# Designing a minibinder for the RNA polymerase omega subunit

A phenylalanine, set in a helix between an arginine and a glutamate, is the landmark of this site on DNA-directed RNA polymerase subunit omega from Hydrogenovibrio crunogenus. All structures and binding outcomes here are computed predictions, with no experiment behind them.

Target sequence: MARVTVEDCLDQVENRFELVILSSKRARQLSNGAEPTLDWDKDKPTVMALRELAENTINKEVVMSDPDTPPFFG

Starting binder, 81 residues: SISYRRLRRIVEDVIEVARENFDEVVVAMALIFREGVENRELPADRLRSYLLQFVELLRALAEGDPEVRRRLSRIIRRLRQ

The predicted pose of the binder on its target:
């Protein structure tokens, strides 16, 4: 599984727009120094966020519990 | 409430900002919104709510770039009316 797609991540979310929001929140957390759950050395934060969600090494509840995360509406 | 046509114009501006200032993943995310609006995949007010959250997160990601932040702030104002 060399490449992550939106379809790989949909089992955690109600729709692809929710996925966009969730992955964007995680990318911000990673950019701010959050600990990655996968080997990250060469991935952009946005790619890494999608990988973490697709591999279920992080989930919606963890992403949303970070104090830095705006309320999720949807 | 917002019309799909107005939302479509705002989404085009988001795509432009994404292409000029962010990576290809962010562009792909913005294109998801364009498709959603064109196909009326959700009610316009729901698409507006998601898009607003997305643009706010993009602005947060643009912390060191005042010009990009100003462009994104203008887009946010248009989404809020």
């Amino acid at each position: 599984m060399a490449r992550v797609t939106v379809e790989d991540c949909l089992d955690q979310v109600e729709n692809r727009f929710e996925l966009v929001i969730l992955s964007s929140k995680r990318a911000r957390q990673l950019s701010n120094g959050a600990e990655p759950t996968l080997d990250w050395d060469k991935d952009k934060p946005t790619v890494m966020a999608l990988r973490e969600l697709a591999e279920n090494t992080i989930n919606k509840e963890v992403v949303m519990s970070d104090p830095d995360t705006p309320p999720f509406f949807g | 409430s917002i019309s799909y046509r107005r939302l479509r114009r705002i989404v085009e501006d988001v795509i432009e900002v994404a292409r000029e200032n962010f990576d290809e993943v962010v562009v792909a995310m913005a294109l998801i919104f364009r498709e959603g609006v064109e196909n009326r995949e959700l009610p316009a007010d729901r698409l507006r709510s998601y898009l607003l959250q997305f643009v706010e997160l993009l602005r947060a990601l643009a912390e060191g770039d005042p010009e990009v932040r100003r462009r994104l702030s203008r887009i946010i104002r248009r989404l809020r009316q």

That phenylalanine is the target's F17. The binder's second and third helices and the loop between them gather around it and the neighboring R16 and V20. The third helix continues along the target's S24, K25 and R28.

1. Is E41D bad news for binding, given that the binder's loop residue E41 forms a salt bridge with target R16 and touches F17? No, the predicted news is neutral, and the starting design remains the parent, the best design so far on which each candidate is built. D41 keeps both contacts, although binder Y50 loses its hydrogen bond to target N15. A shorter acid apparently serves as well.

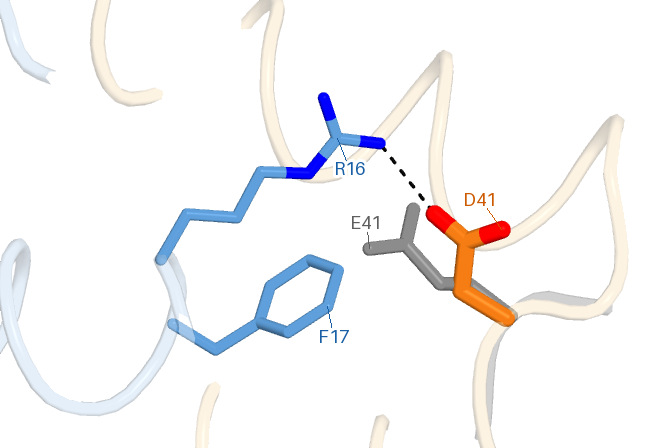
E41D is shown with the old side chain in gray, the new one in orange, and target R16 and F17 in blue. Throughout, dashed lines are the polar contacts of just the one model drawn; some don't hold up in repeat predictions, and the text doesn't count them.

2. Is the A28E candidate, which changes a second-helix alanine with no lasting target contact, worse at binding than the parent? No, it is predicted to be equivalent, and the parent stays. E28 finds no steady partner either, which probably explains the tie, despite some added packing elsewhere against target L50 and A27.

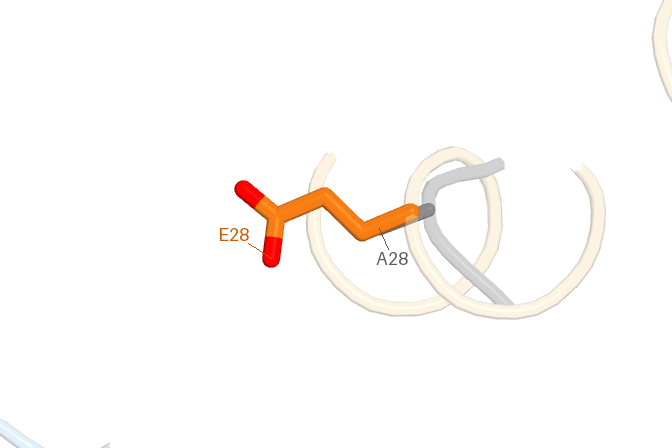
A28E is shown with no target residue near enough to draw.

3. If A60V were built, enlarging a third-helix alanine that rests against target R28, would it beat the parent? Probably not; they are modelled as even, so A60 stays. V60 still meets R28, while binder L61 loses that contact and binder M29 reaches target L50. The extra bulk seems only to trade contacts.

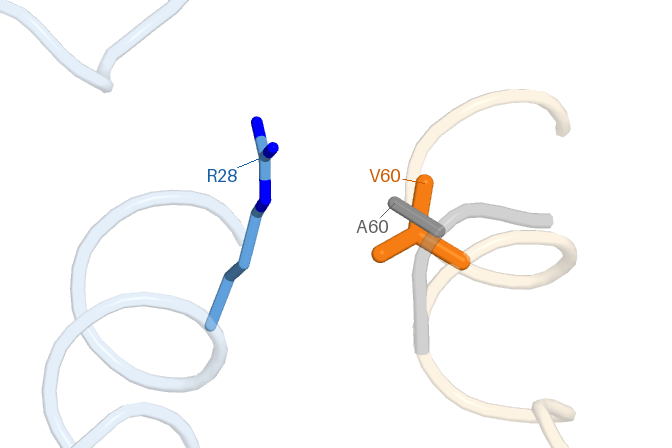
A60V is shown beside target R28.

4. Does L57N spell trouble for binding, when the third helix's L57 lies against target S24 and K25? No, predicted binding rises, and this candidate becomes the parent. N57 keeps that packing and hydrogen-bonds to S24 and R28, while binder F54 and L61 gain contact with target S24 and A27, respectively. An amide likely suits this polar patch better than a hydrocarbon does.

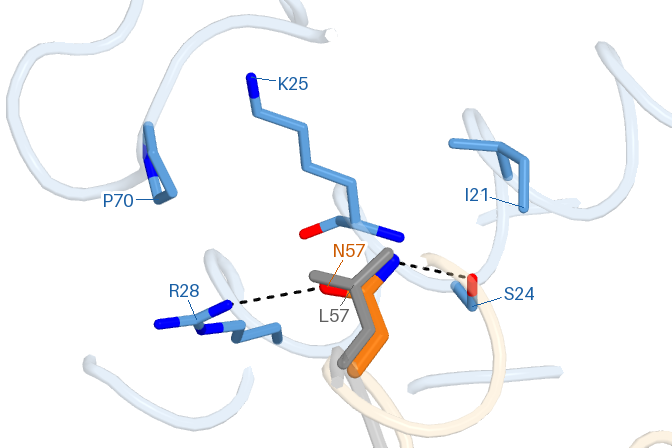
L57N is shown among target I21, S24, K25 and R28.

5. Is L47Y, which replaces a third-helix leucine touching target F17, a poorer binder than the parent? No, the two are computed to be about equal, and the substitution is set aside. Y47 also touches F17, while binder E41 no longer does. A ring here appears to bring no net benefit.

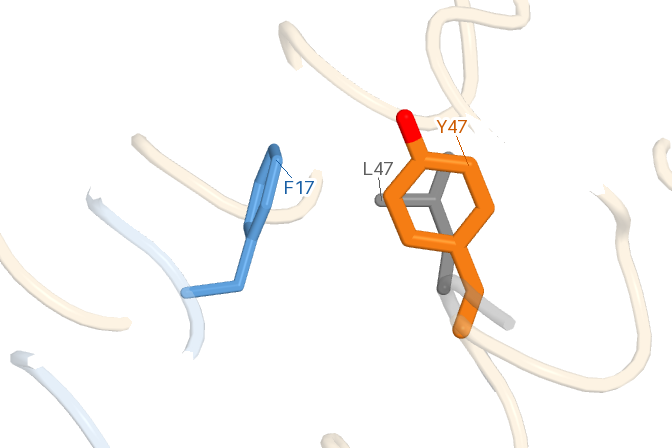
L47Y is shown next to target F17.

6. Would L47R, putting a positive charge in place of that same leucine beside target F17, outdo the parent? Most likely, yes: predicted binding improves, and R47 is carried forward. Arginine still lies against F17, plausibly through its hydrocarbon stem or its flat charged tip. Binder M29 gains target S23 and S24, binder I32 exchanges F17 for L19, and binder Y50 loses its hydrogen bond to N15. These shifts do not single out a cause.

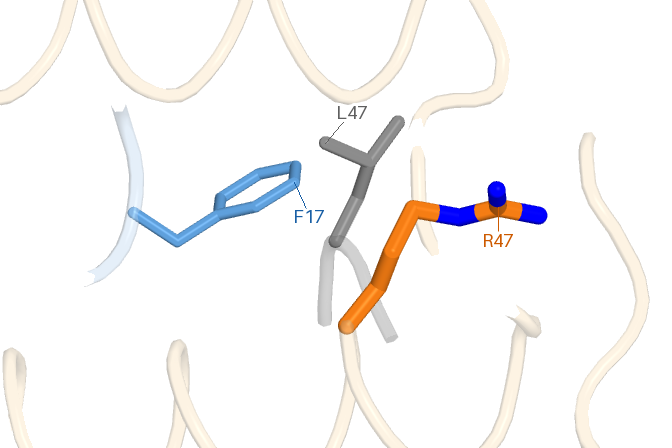
L47R is shown next to target F17.

7. Is G36D bad news, considering that G36 in the second helix only grazes target R16 and F17? Yes, predicted binding suffers, and glycine stays. D36 contacts F17, but binder V37 loses its own contact there, and binder M29 and I32 let go of target S24 and L19. A side chain here may nudge the helix out of position.

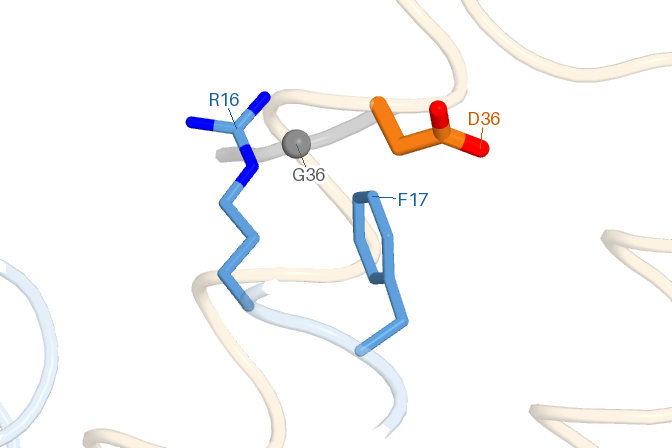
G36D is shown with target R16 and F17.

8. Does F54W, enlarging a third-helix ring that sits on target V20 and S24, bind worse than the parent? No, it is predicted to be on a par, and F54 is retained. W54 covers V20 and I21. New hydrogen bonds elsewhere, to target K25 and the R16 backbone, may offset the packing lost around S23 and S24.

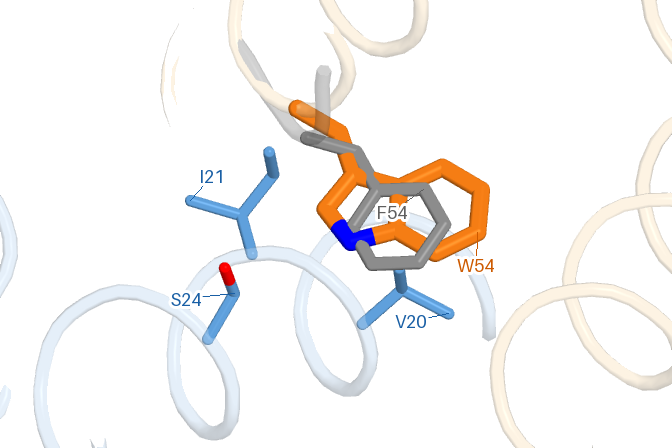
F54W is shown with target V20, I21 and S24.

9. Supposing F54R were made, swapping that ring on target V20 and S24 for arginine, would it beat the parent? Probably not; it is predicted to fall far short and is dropped. No reliable bound arrangement emerges, so there are no new contacts to read. Since tryptophan is tolerated, the likely problem is burying a charge against a nonpolar surface.

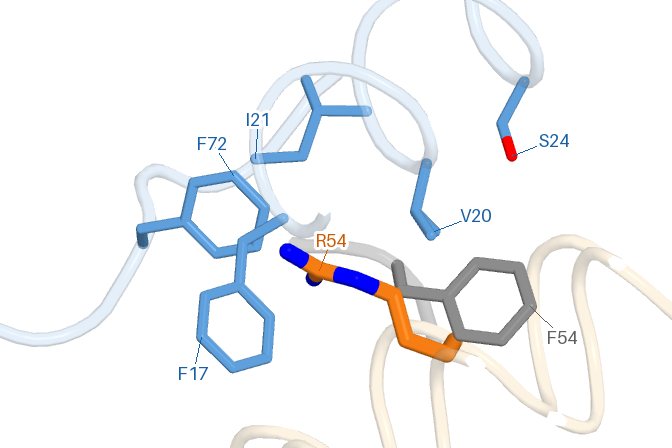
F54R is shown with target F17, V20, I21 and S24.

10. Does L61E hurt binding, given that the third helix's L61 leans on target A27 and R28? Yes, predicted binding suffers badly, and leucine stays. E61 forms a salt bridge with R28 but gives up the leucine's packing, and contacts elsewhere with target K25, T46 and L50 are lost. A charge pair seems a poor replacement for a nonpolar fit here.

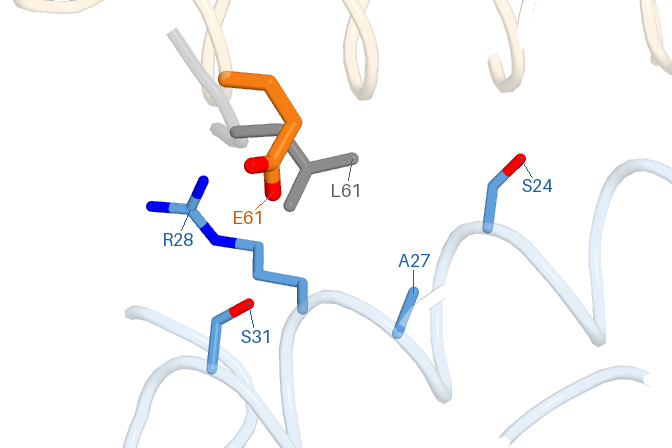
L61E is shown with target S24, A27, R28 and S31.

11. Is G36F, which places a ring where the binder's glycine just brushes target R16 and F17, worse than the parent? Yes, it is computed to be far worse and is discarded. F36 reaches F17, but binder M29, I32 and V37 lose the same contacts as with aspartate. That points to crowding more than to charge.

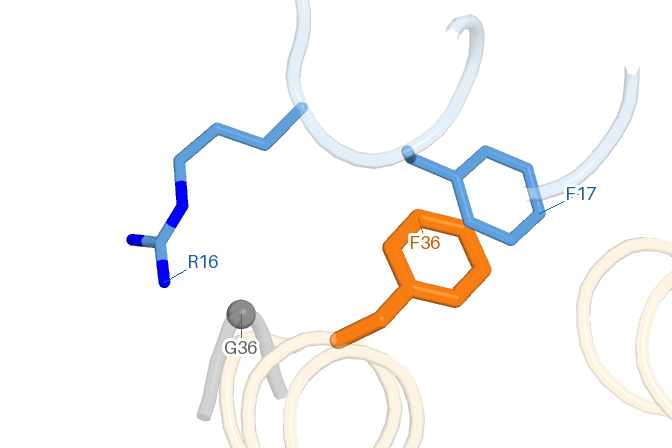
G36F is shown with target R16 and F17.

12. Would N57W beat the parent, whose N57 hydrogen-bonds to target S24 and R28 and rests on S24 and K25? Probably not; they are predicted to be even, and asparagine stays. W57 hydrogen-bonds to the S24 backbone and touches S24 and T46, amid gains and losses elsewhere. Keeping a hydrogen bond to S24 may be what lets so different a side chain hold level.

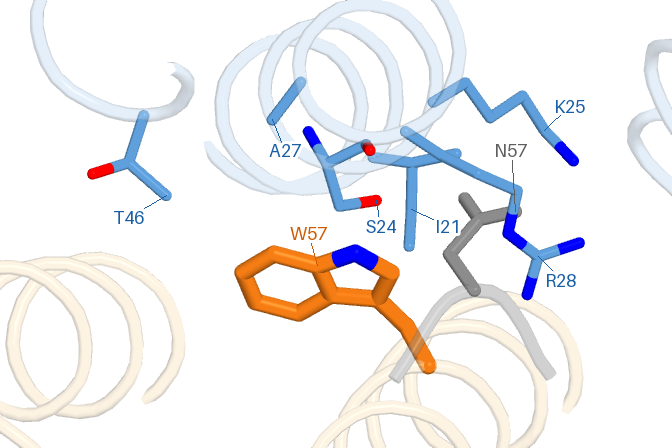
N57W is shown with target S24, K25, R28 and T46.

13. Is G36E unwelcome news for binding, with a long acid replacing the glycine that skims target R16 and F17? Yes, modelled binding falls, and the parent stands. E36 touches F17 at the cost of the same contacts from binder M29, I32 and V37. Even a flexible side chain apparently lacks room.

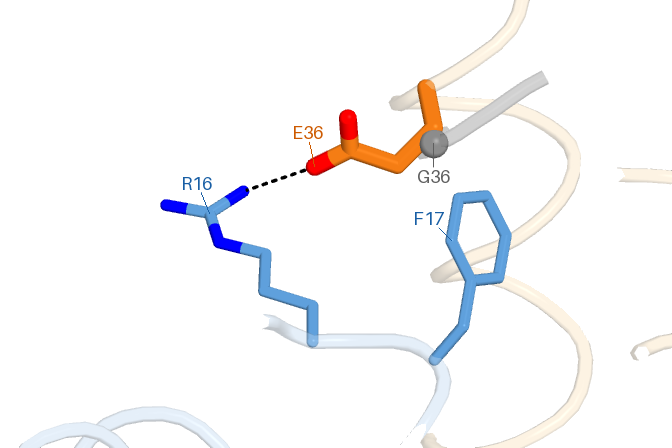
G36E is shown with target R16 and F17.

14. Is E41R, reversing the charge of the loop residue that pairs with target R16 and touches F17, worse at binding? Yes, it is predicted to be much worse, so E41 stays. R41 loses both partners and settles against target L10, and a new salt bridge from binder R46 to target E14 does not rescue the candidate. With aspartate tolerated, the likely cause is that attraction to R16 turns into repulsion.

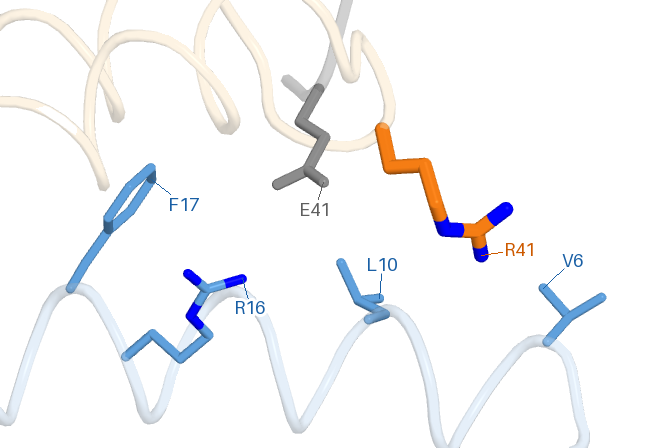
E41R is shown with target V6, L10, R16 and F17.

15. If F33W were built, expanding the second-helix ring nestled against target F17 and V20, would it surpass the parent? Probably not; its computed binding is far weaker, and it is rejected. W33 keeps both partners, but neighboring binder I32 loses target L19 and V20. The larger ring probably disturbs a close fit.

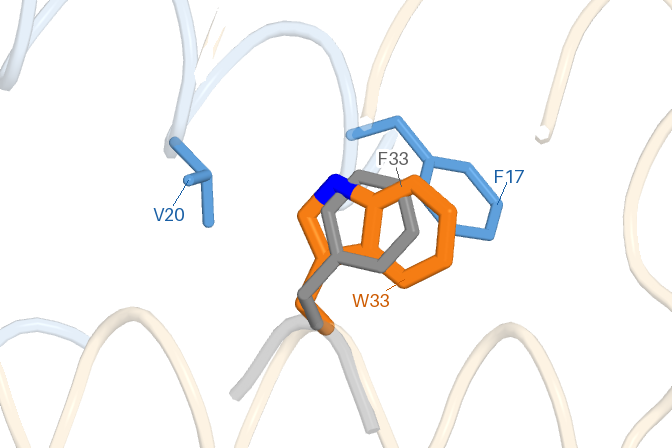
F33W is shown with target F17 and V20.

16. Is N57Y bad for binding, as it replaces the asparagine that touches target K25 and hydrogen-bonds to S24 and R28? Yes, predicted binding declines, and N57 is kept. Y57 merely rests on S24. The changes elsewhere resemble those with tryptophan, which suggests that the missing hydrogen bond to S24 separates the two.

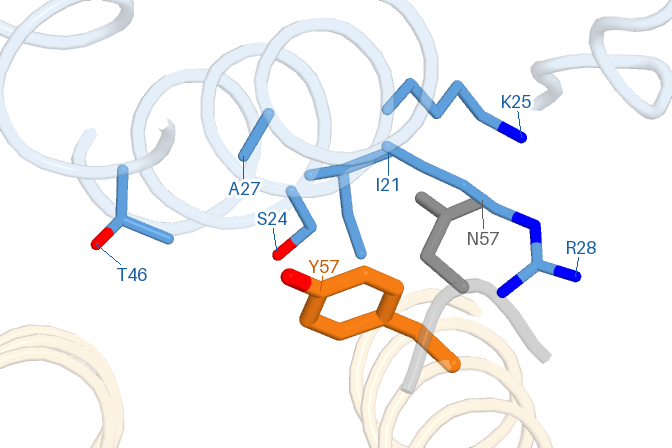
N57Y is shown with target S24, K25, R28 and T46.

17. Is A60G, removing the third-helix methyl group that meets target R28, worse than the parent? No, it is predicted to be better, and it is adopted. G60 hardly reaches R28, and binder E41 gains a hydrogen bond to the target's R16 backbone. Binder N57 loses its bond to R28, and binder I32 leaves L19. The helix may settle differently, but the contacts do not clearly explain the gain.

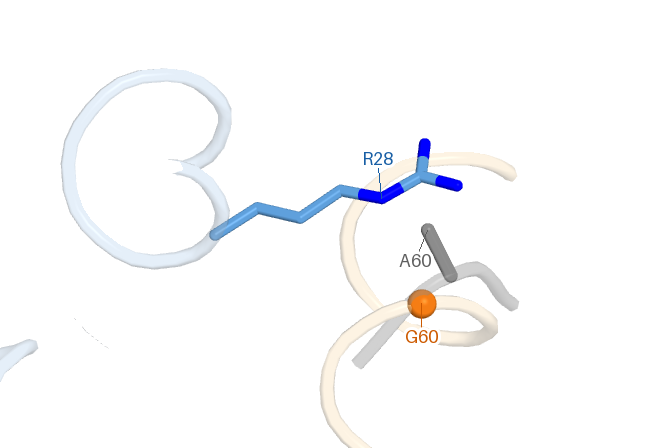
A60G is shown beside target R28.

The best design overall carries L47R, L57N and A60G. It is predicted to bind far better than the start, with a confidently modelled interface.

Final sequence: SISYRRLRRIVEDVIEVARENFDEVVVAMALIFREGVENRELPADRRRSYLLQFVENLRGLAEGDPEVRRRLSRIIRRLRQ

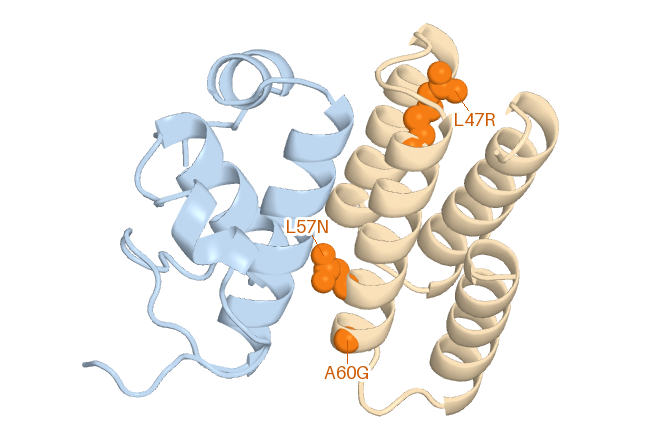
The final complex is shown with the target in pale blue, the binder in pale orange, and the side chains changed from the start as orange spheres.

What, then, does this target want from a binder? The predictions favor a snug, largely nonpolar cover over target F17 and V20, supplied by binder I32, F33, V37, L42, Y50 and F54, with arginine at 47 alongside. Position 33 prefers phenylalanine to tryptophan, whereas 54 accepts either. Around this core, binder acids meet target bases: E35 and E41 pair with R16, and D23 and E24 with K44, though only position 41 is tested. Along the third helix, the favored choices are a residue at 57 that hydrogen-bonds to target S24, glycine at 60, and leucine at 61 against target A27 and R28.

The predictions argue against replacing the binder's G36, enlarging F33, putting arginine at 41 or 54, or trading the packing of L61 for a salt bridge.